Engineer: The site on this YCII-related domain-containing protein from Micrococcaceae mixes charged side chains with hydrophobic ones. A nanobody has to cover the greasy parts while compensating any polar group it strips of water.

The target sequence is: MIYSLREGADRSAVMDVYPRHKAYYEEFRAAGGGLLALGPFQAPEPGLSSMGIFTSRGEAERFVAGDPFVLDGLAQPRLLEWNAVHLA

The starting nanobody is: QVQLQESGGGLVQAGESLRLSCAASGGTFSLELMGWFRQAPGKEREFVASIFLSTGVTYAMDFVKGRFTISRDNSKNTLYLQMNSLKPEDTAVYYCAATKEVDSIGKPEYWDYWGQGTQVTVSS

Co-folded model of the target and the binder:
Amino acid sequence: MIYSLREGADRSAVMDVYPRHKAYYEEFRAAGGGLLALGPFQAPEPGLSSMGIFTSRGEAERFVAGDPFVLDGLAQPRLLEWNAVHLA
Amino acid sequence: QVQLQESGGGLVQAGESLRLSCAASGGTFSLELMGWFRQAPGKEREFVASIFLSTGVTYAMDFVKGRFTISRDNSKNTLYLQMNSLKPEDTAVYYCAATKEVDSIGKPEYWDYWGQGTQVTVSS
């Protein structure tokens, strides 16, 4: 999952929604949701504000469907399936 | 050209149930997301529930949580909204909507296709 902040989403709007977003991903994970990692890019580029890694496409869909950032119109999600090799 | 047509609206008493249907036709294979919005008189159109067509993953807003259920048939051509424990506050025109590409789900301007709406009226 890649989030792109919408043009016109100012820092104030993002900061106002962030507490609900934080509560949301904490609750999602506490309920056994397949969220492995998320966070902003350190040097974000246009269209690449933050990323989340999920156990499946369905878990990513479930996450974005209820995310305050997506529901409030601040972020456009893009869901990408990744054929990862697990190294460890 | 996707076409959406709602049915199943009507007048009911508080506490009763209704099931809305939305028949989808035209290039429906290209759709990623379907959902329901509602608009009460003098209010903005508000998002109610959504379903991802590839996986069947659903979401419903907290104000209808536990009362409304979005679903679809096996052909993915008919979308449903089961509305239980209806309240006068649920009175609105209900719209079926669909989009080829997921964007800001809660915002009507980012949905590509819309039905004409079906009236649901809940009397006290």
């Amino acid at each position: 999952m890649i989030y792109s902040l919408r043009e016109g989403a100012d820092r104030s709007a993002v900061m106002d929604v962030y507490p609900r977003h934080k509560a949301y991903y904490e609750e999602f994970r506490a309920a056994g949701g397949g969220l492995l990692a998320l966070g902003p890019f350190q040097a974000p580029e246009p269209g690449l504000s933050s990323m989340g890694i999920f156990t499946s496409r369905g878990e990513a869909e479930r996450f974005v469907a209820g995310d305050p950032f997506v529901l409030d119109g601040l972020a456009q999600p893009r869901l990408l399936e990744w054929n990862a090799v697990h190294l460890a | 050209q996707v076409q959406l047509q709602e049915s199943g609206g009507g007048l009911v008493q508080a506490g009763e149930s209704l099931r809305l249907s939305c028949a989808a036709s035209g290039g429906t294979f290209s759709l990623e997301l379907m959902g329901w919005f509602r608009q009460a008189p003098g209010k903005e159109r508000e998002f109610v529930a959504s379903i991802f067509l590839s996986t069947g993953v659903t979401y419903a807003m907290d104000f209808v949580k536990g009362r409304f259920t979005i679903s679809r048939d096996n052909s993915k051509n008919t979308l449903y909204l089961q509305m239980n424990s209806l309240k006068p506050e649920d009175t609105a025109v209900y719209y079926c909507a669909a989009t080829k590409e997921v964007d800001s789900i809660g915002k009507p301007e980012y949905w590509d296709y819309w039905g004409q709406g079906t009236q649901v009226t809940v009397s006290s």

Analyst: Every structure and outcome here is a computed prediction, and none is confirmed by experiment. Residues are numbered sequentially along each chain, without an antibody numbering scheme. Each variant is compared with the baseline, the best design up to that point.

Engineer: What do F52H and Y59I do in CDR2?

Analyst: Predicted affinity falls sharply. In the baseline, Phe52 rests against target Glu61, and Tyr59 covers target Ala65, Gly66 and Leu71. The variant has no reliable placement. Smaller side chains may leave this helical surface poorly covered, though the two effects can't be separated.

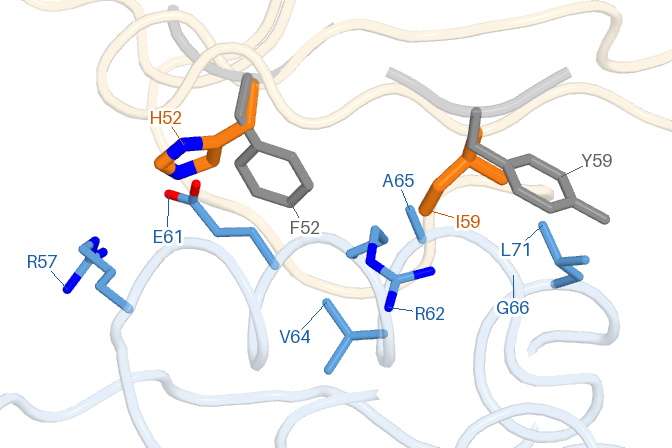
F52H and Y59I overlaid on the baseline pose near target Glu61, Ala65 and Leu71, with old side chains gray, new ones orange and target residues blue. In every panel, a dashed line is a polar contact in that particular model; the discussion ignores those that don't recur across predictions.

Engineer: And D103V with I105P, in CDR3?

Analyst: They cause a large fall in predicted affinity. Asp103 forms a salt bridge with target Arg6 and a hydrogen bond to target Gln76, while Ile105 lies against target Val70 and Leu71. Valine can't make those polar bonds, and proline may distort the loop, but the variant's position is uncertain.

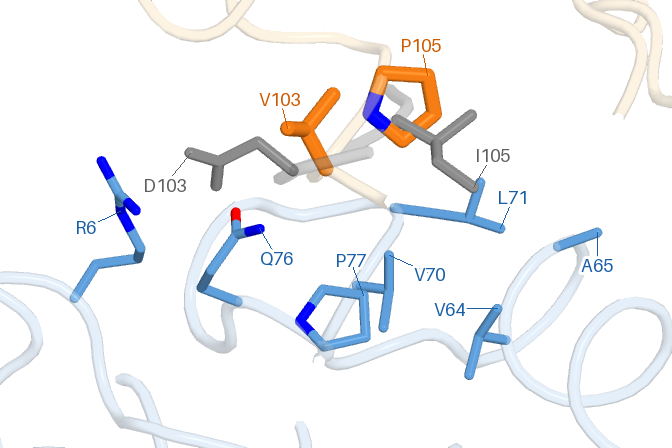
D103V and I105P beside target Arg6, Val70, Leu71 and Gln76.

Engineer: What about S54D in CDR2 with D103K?

Analyst: Predicted affinity rises, and this becomes the baseline. Position 54 trades a hydrogen bond to target Glu61 for a salt bridge with target Arg57, despite that glutamate's like charge nearby. Lys103 gives up the aspartate's polar bonds and leans on target Arg6 and Gln76. Elsewhere, binder Glu101 and the Val102 backbone gain hydrogen bonds to target Gln76, while binder Glu32 loses its bridge to target Arg57. Neither substitution can take sole credit.

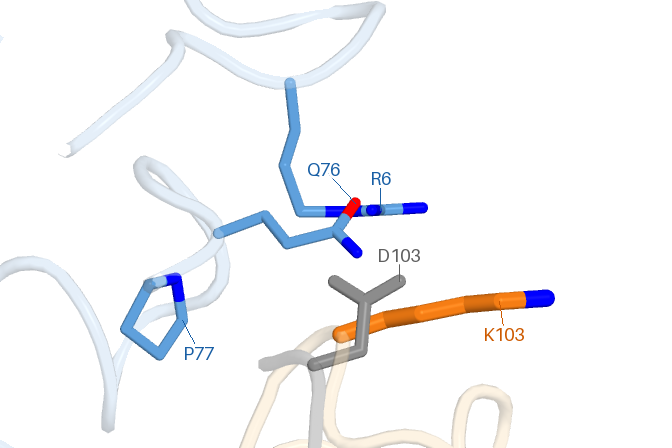
D103K with target Arg6, Gln76 and Pro77.

Engineer: How does D54E fare alongside I105E and K107L in CDR3?

Analyst: Predicted affinity drops steeply, and no dependable pose emerges. Glutamate lengthens the side chain bridging to target Arg57, and Leu107 removes a positive charge beside target Asp72. Glu105 puts a charge where isoleucine meets target Ala65, Val70 and Leu71, which is plausibly costly on such a hydrophobic patch.

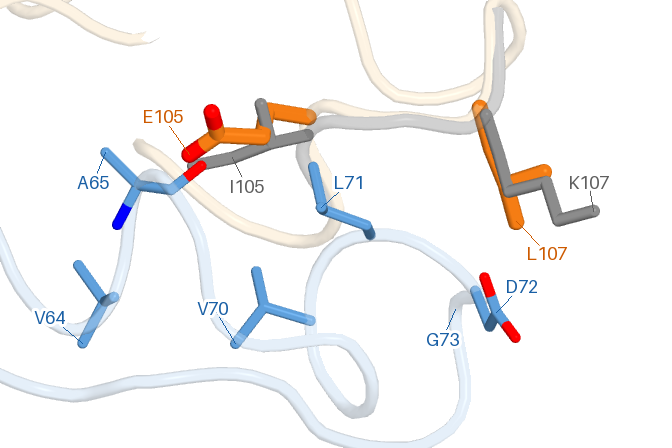
I105E and K107L near target Val70, Leu71 and Asp72.

Engineer: Take T58S in CDR2 and Y110L in CDR3.

Analyst: The pair raises predicted affinity and is kept. Neither threonine nor serine at 58 has a lasting target contact, and Leu110 sits against target Arg6 as the tyrosine does. Binder Tyr59 even loses touch with target Leu71, so the contacts don't explain the gain.

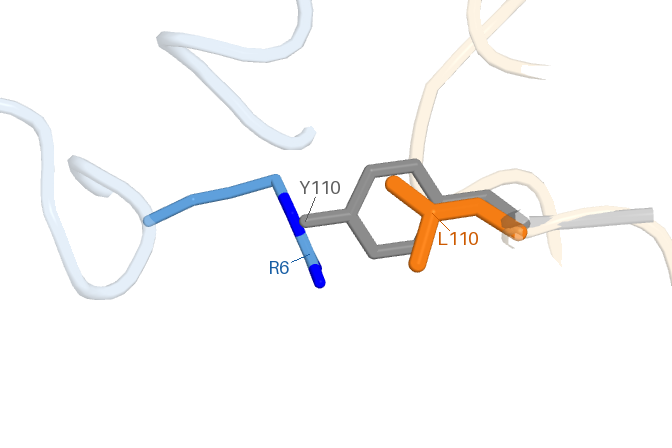
Y110L next to target Arg6.

Engineer: What happens with E32Y in CDR1 and V102F in CDR3?

Analyst: There is a large fall in predicted affinity. In the baseline, Glu32 only grazes target Arg57, and Val102 contacts target Pro77. Both substitutions add aromatic bulk, which this particular design may not accommodate, but without a trustworthy pose the cause is unclear.

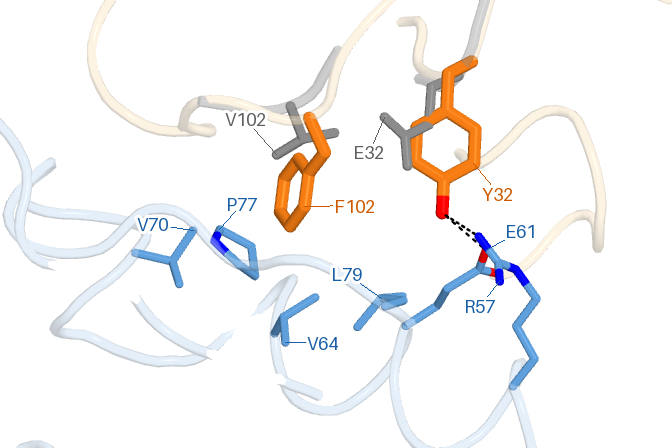
E32Y and V102F with target Arg57, Glu61, Val70 and Pro77.

Engineer: And V102F, K103L and I105N, all in CDR3?

Analyst: Predicted affinity falls far below the baseline. The substitutions enlarge the side chain at target Pro77, remove the charge beside target Gln76, and put a polar amide where isoleucine covers target Ala65, Val70 and Leu71. The variant can't be placed reliably, so no single change can be blamed.

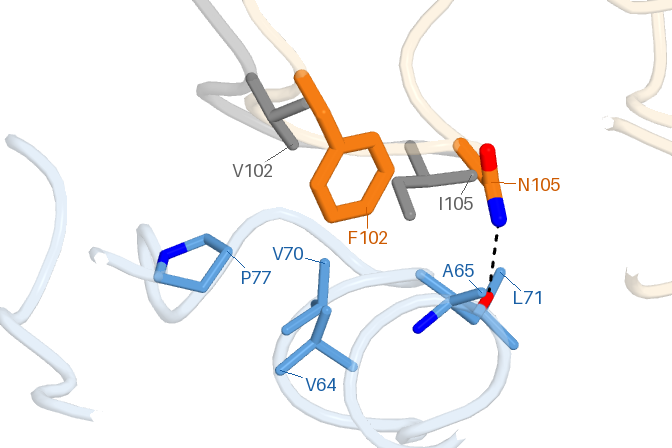
V102F and I105N near target Ala65, Val70, Leu71 and Pro77.

Engineer: Back in CDR2, what do T55K and V57Q give?

Analyst: A steep drop in predicted affinity. Thr55 hydrogen-bonds to target Glu61, and Val57 fits against target Gly58, Glu61 and Arg62. The new contacts are unresolved, but longer side chains may not fit so close to the helix, even with lysine's charge complementing the glutamate.

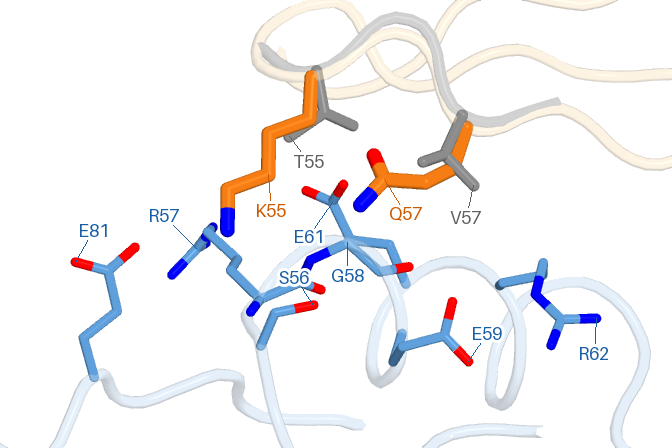
T55K and V57Q overlaid on the baseline pose by target Gly58, Glu61 and Arg62.

Engineer: How about T55Y, with G106V and L110E in CDR3?

Analyst: Predicted affinity falls heavily, with no convincing pose. Tyrosine replaces the compact hydrogen-bond partner of target Glu61, and glutamate replaces the leucine against target Arg6. Gly106 makes a backbone-to-backbone hydrogen bond with target Leu71, in a conformation that branched valine might resist.

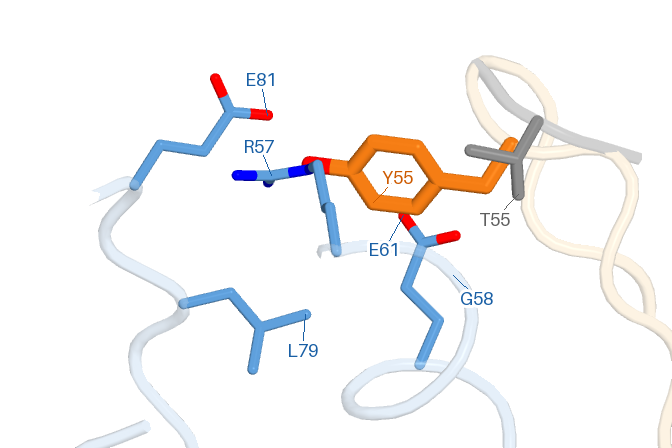
T55Y overlaid on the baseline pose near target Arg57, Gly58 and Glu61.

Engineer: Suppose V57A is combined with V102F and I105N.

Analyst: Predicted affinity rises, and all three enter the baseline. Phe102 reaches beyond target Pro77 to target Val64 and Val70, a hydrophobic cluster suited to its ring. Asn105 gives up isoleucine's contacts with target Val70 and Leu71 but hydrogen-bonds to the backbone of target Ala65. Ala57 retains only target Gly58.

The same two CDR3 substitutions lower predicted affinity when accompanied by K103L, so context matters. Keeping Lys103, shrinking position 57, or both may let them fit.

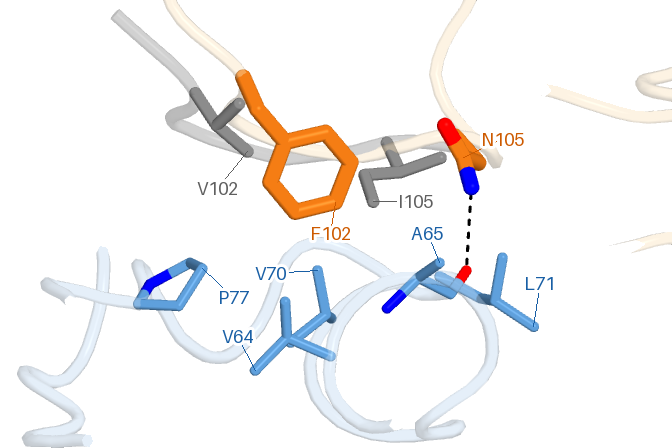
V102F and I105N with target Val64, Ala65, Val70 and Pro77.

Engineer: What do F52Y and S104T do?

Analyst: They lower predicted affinity greatly. Phe52 lies against target Glu61, and Ser104 in CDR3 hydrogen-bonds to the backbone of target Val70 and Leu71. The variant adds just a hydroxyl and a methyl yet has no settled pose, suggesting little spare room at one position or both.

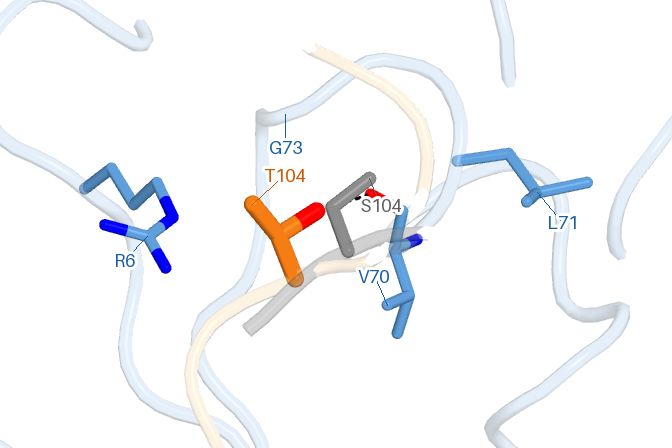
S104T beside target Val70, Leu71 and Gly73.

Engineer: And Y59S with G106N?

Analyst: Predicted affinity falls a long way. Tyr59 covers target Ala65 and Gly66, whereas serine hardly reaches the alanine. Asn106 makes fuller contact with target Leu71 than glycine does, but the binder's framework Met61 loses that leucine. Removing the ring from the helix probably costs more than the new contact returns.

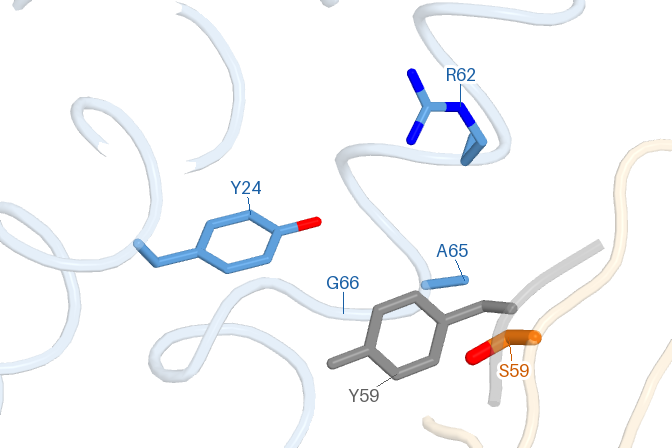
Y59S near target Ala65 and Gly66.

Engineer: Where do D54Q, A57S and S104F lead?

Analyst: To much lower predicted affinity and an undetermined pose. Glutamine can't keep Asp54's salt bridge with target Arg57, and Ser57 adds polarity against target Gly58. Phenylalanine at 104 replaces a small hydroxyl-bearing residue at the backbone of target Val70 and Leu71, and may be too bulky there.

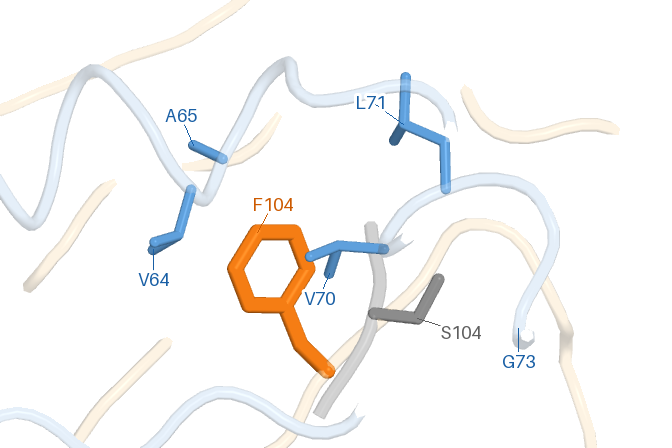
S104F with target Val70, Leu71 and Gly73.

Engineer: What about S58E and L110E?

Analyst: Predicted affinity drops sharply. Ser58 and Leu110 only brush target Arg62 and Arg6, respectively. Glutamates could in principle pair with those arginines, but no credible pose supports that. Such light baseline contacts don't explain the size of the loss.

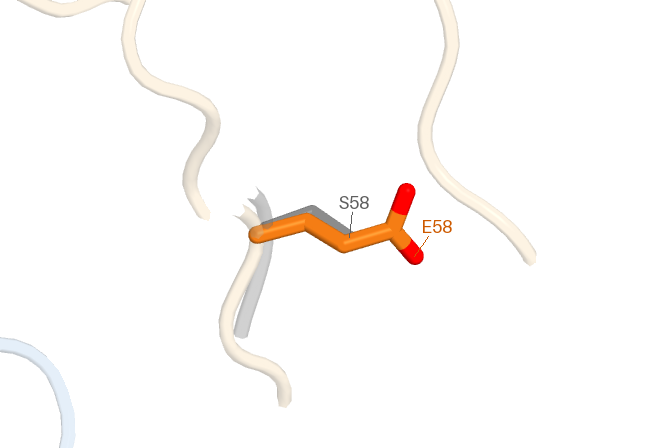
S58E overlaid on the baseline pose, with no target residue close enough to draw.

Engineer: How do F52N and T55N compare with the baseline?

Analyst: Their predicted affinity is far lower. Phe52 and Thr55 both engage target Glu61, and the threonine also sits against target Arg57 and Gly58. Asparagine can hydrogen-bond but offers less nonpolar surface, which may be the problem, although the variant's placement is uncertain.

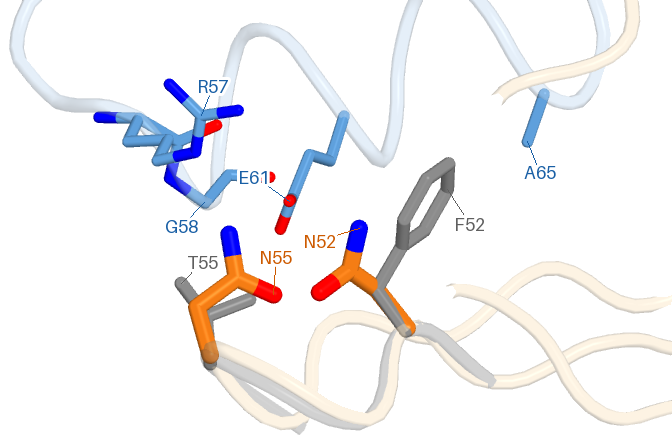
F52N and T55N overlaid on the baseline pose near target Arg57, Gly58 and Glu61.

Engineer: In CDR1, what comes of F29S, E32Y and L33I?

Analyst: Predicted affinity goes up, and the three are carried forward. Where Glu32 scarcely meets target Arg57, Tyr32 hydrogen-bonds to target Arg57 and Glu61 and rests against the latter. A neutral hydroxyl that both donates and accepts suits this oppositely charged pair.

Positions 29 and 33 have no persistent target contact before or after, but may shape the loop. Since Tyr32 with Phe102 fares poorly on an earlier baseline, the tyrosine can't be credited alone.

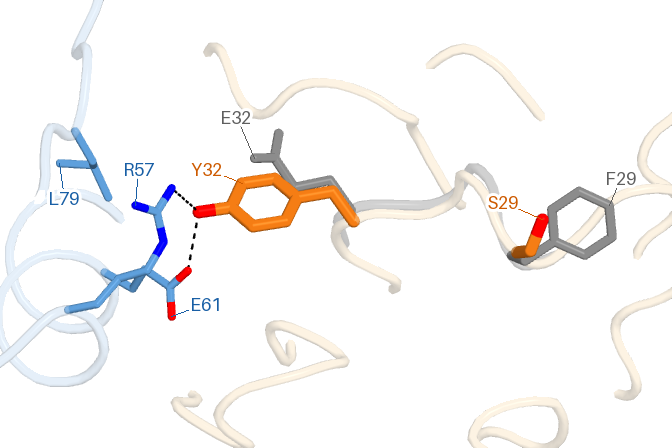
E32Y and F29S with target Arg57, Glu61 and Leu79.

Engineer: What is the effect of F102V with G106L?

Analyst: Predicted affinity falls steeply, and the pose becomes unreliable. Valine probably can't span target Val64, Val70 and Pro77 as Phe102 does. Leucine also replaces a flexible glycine at the edge of target Leu71, which could strain the loop.

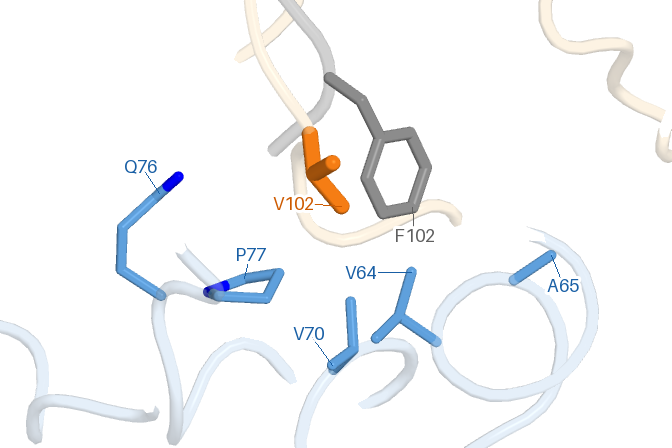
F102V near target Val64, Val70 and Pro77.

Engineer: And Y59W with N105Y?

Analyst: The fall in predicted affinity is large. Trp59 keeps target Ala65 and Gly66 and adds target Tyr24. Tyr105 keeps the hydrogen bond to target Ala65's backbone and spreads over that residue and target Val70 and Leu71. However, binder Ser104 loses its hydrogen bonds to the backbone of those last two. The larger rings may gain surface by displacing more valuable bonds.

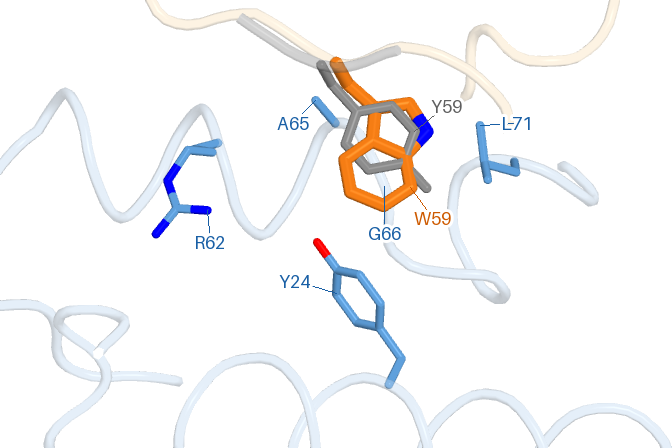
Y59W beside target Tyr24, Ala65 and Gly66.

Engineer: What do F102V, K103V and N105I do together?

Analyst: Predicted affinity sinks far below the baseline, which stands. Val102 keeps target Pro77 and picks up target Leu79, but loses target Val64 and Val70. Val103 only skims target Gln76, where lysine makes firm contact. Ile105 meets target Val70 without the bond to target Ala65, and binder Ser104 loses its bond to target Leu71. The new contacts apparently don't repay those losses.

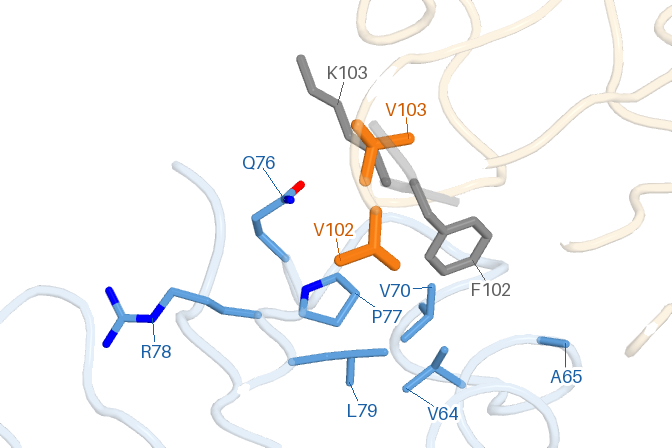
F102V and K103V with target Val64, Val70, Gln76, Pro77 and Leu79.

Engineer: Which design is best overall?

Analyst: The one carrying F29S, E32Y, L33I, S54D, V57A, T58S, V102F, D103K, I105N and Y110L. Its predicted affinity is far above the start's, and its interface is modelled with confidence.

Its sequence is: QVQLQESGGGLVQAGESLRLSCAASGGTSSLYIMGWFRQAPGKEREFVASIFLDTGASYAMDFVKGRFTISRDNSKNTLYLQMNSLKPEDTAVYYCAATKEFKSNGKPELWDYWGQGTQVTVSS

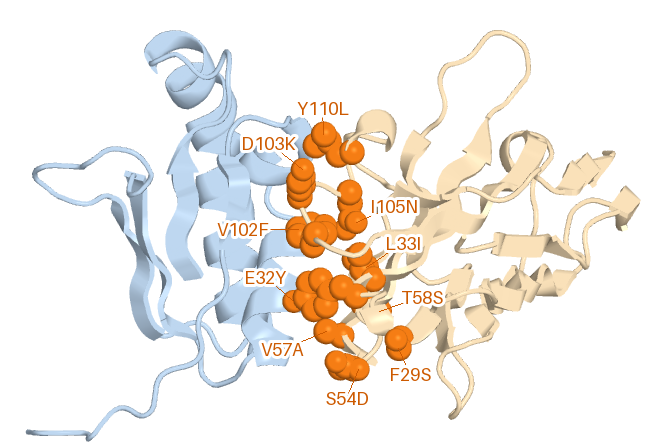
The whole final complex, with the target pale blue, the binder pale orange and side chains that differ from the start as orange spheres.

Engineer: So what does this target want from a binder?

Analyst: Around target Arg57, Gly58 and Glu61, the predictions favor a hydrogen-bonding aromatic at binder position 32, phenylalanine at 52, and compact residues such as Thr55 and Ala57. Binder Tyr59 supplies a flat ring over target Ala65 and Gly66.

In CDR3, they favor Phe102 on the hydrophobic cluster of target Val64, Val70 and Pro77. The small polar residues Ser104 and Asn105 bond to the target's backbone, while Lys103 lies against target Gln76 and Lys107 against target Asp72 and Gly73.

They disfavor variants that replace Phe52 or Tyr59, enlarge binder positions 55, 104 or 106, or put glutamate at 105 or 110. Those changes all come with other substitutions, so each warning is tentative. The predictions favor combinations that cover the hydrophobic cluster and keep the backbone hydrogen bonds over ones that simply add bulk or an opposite charge.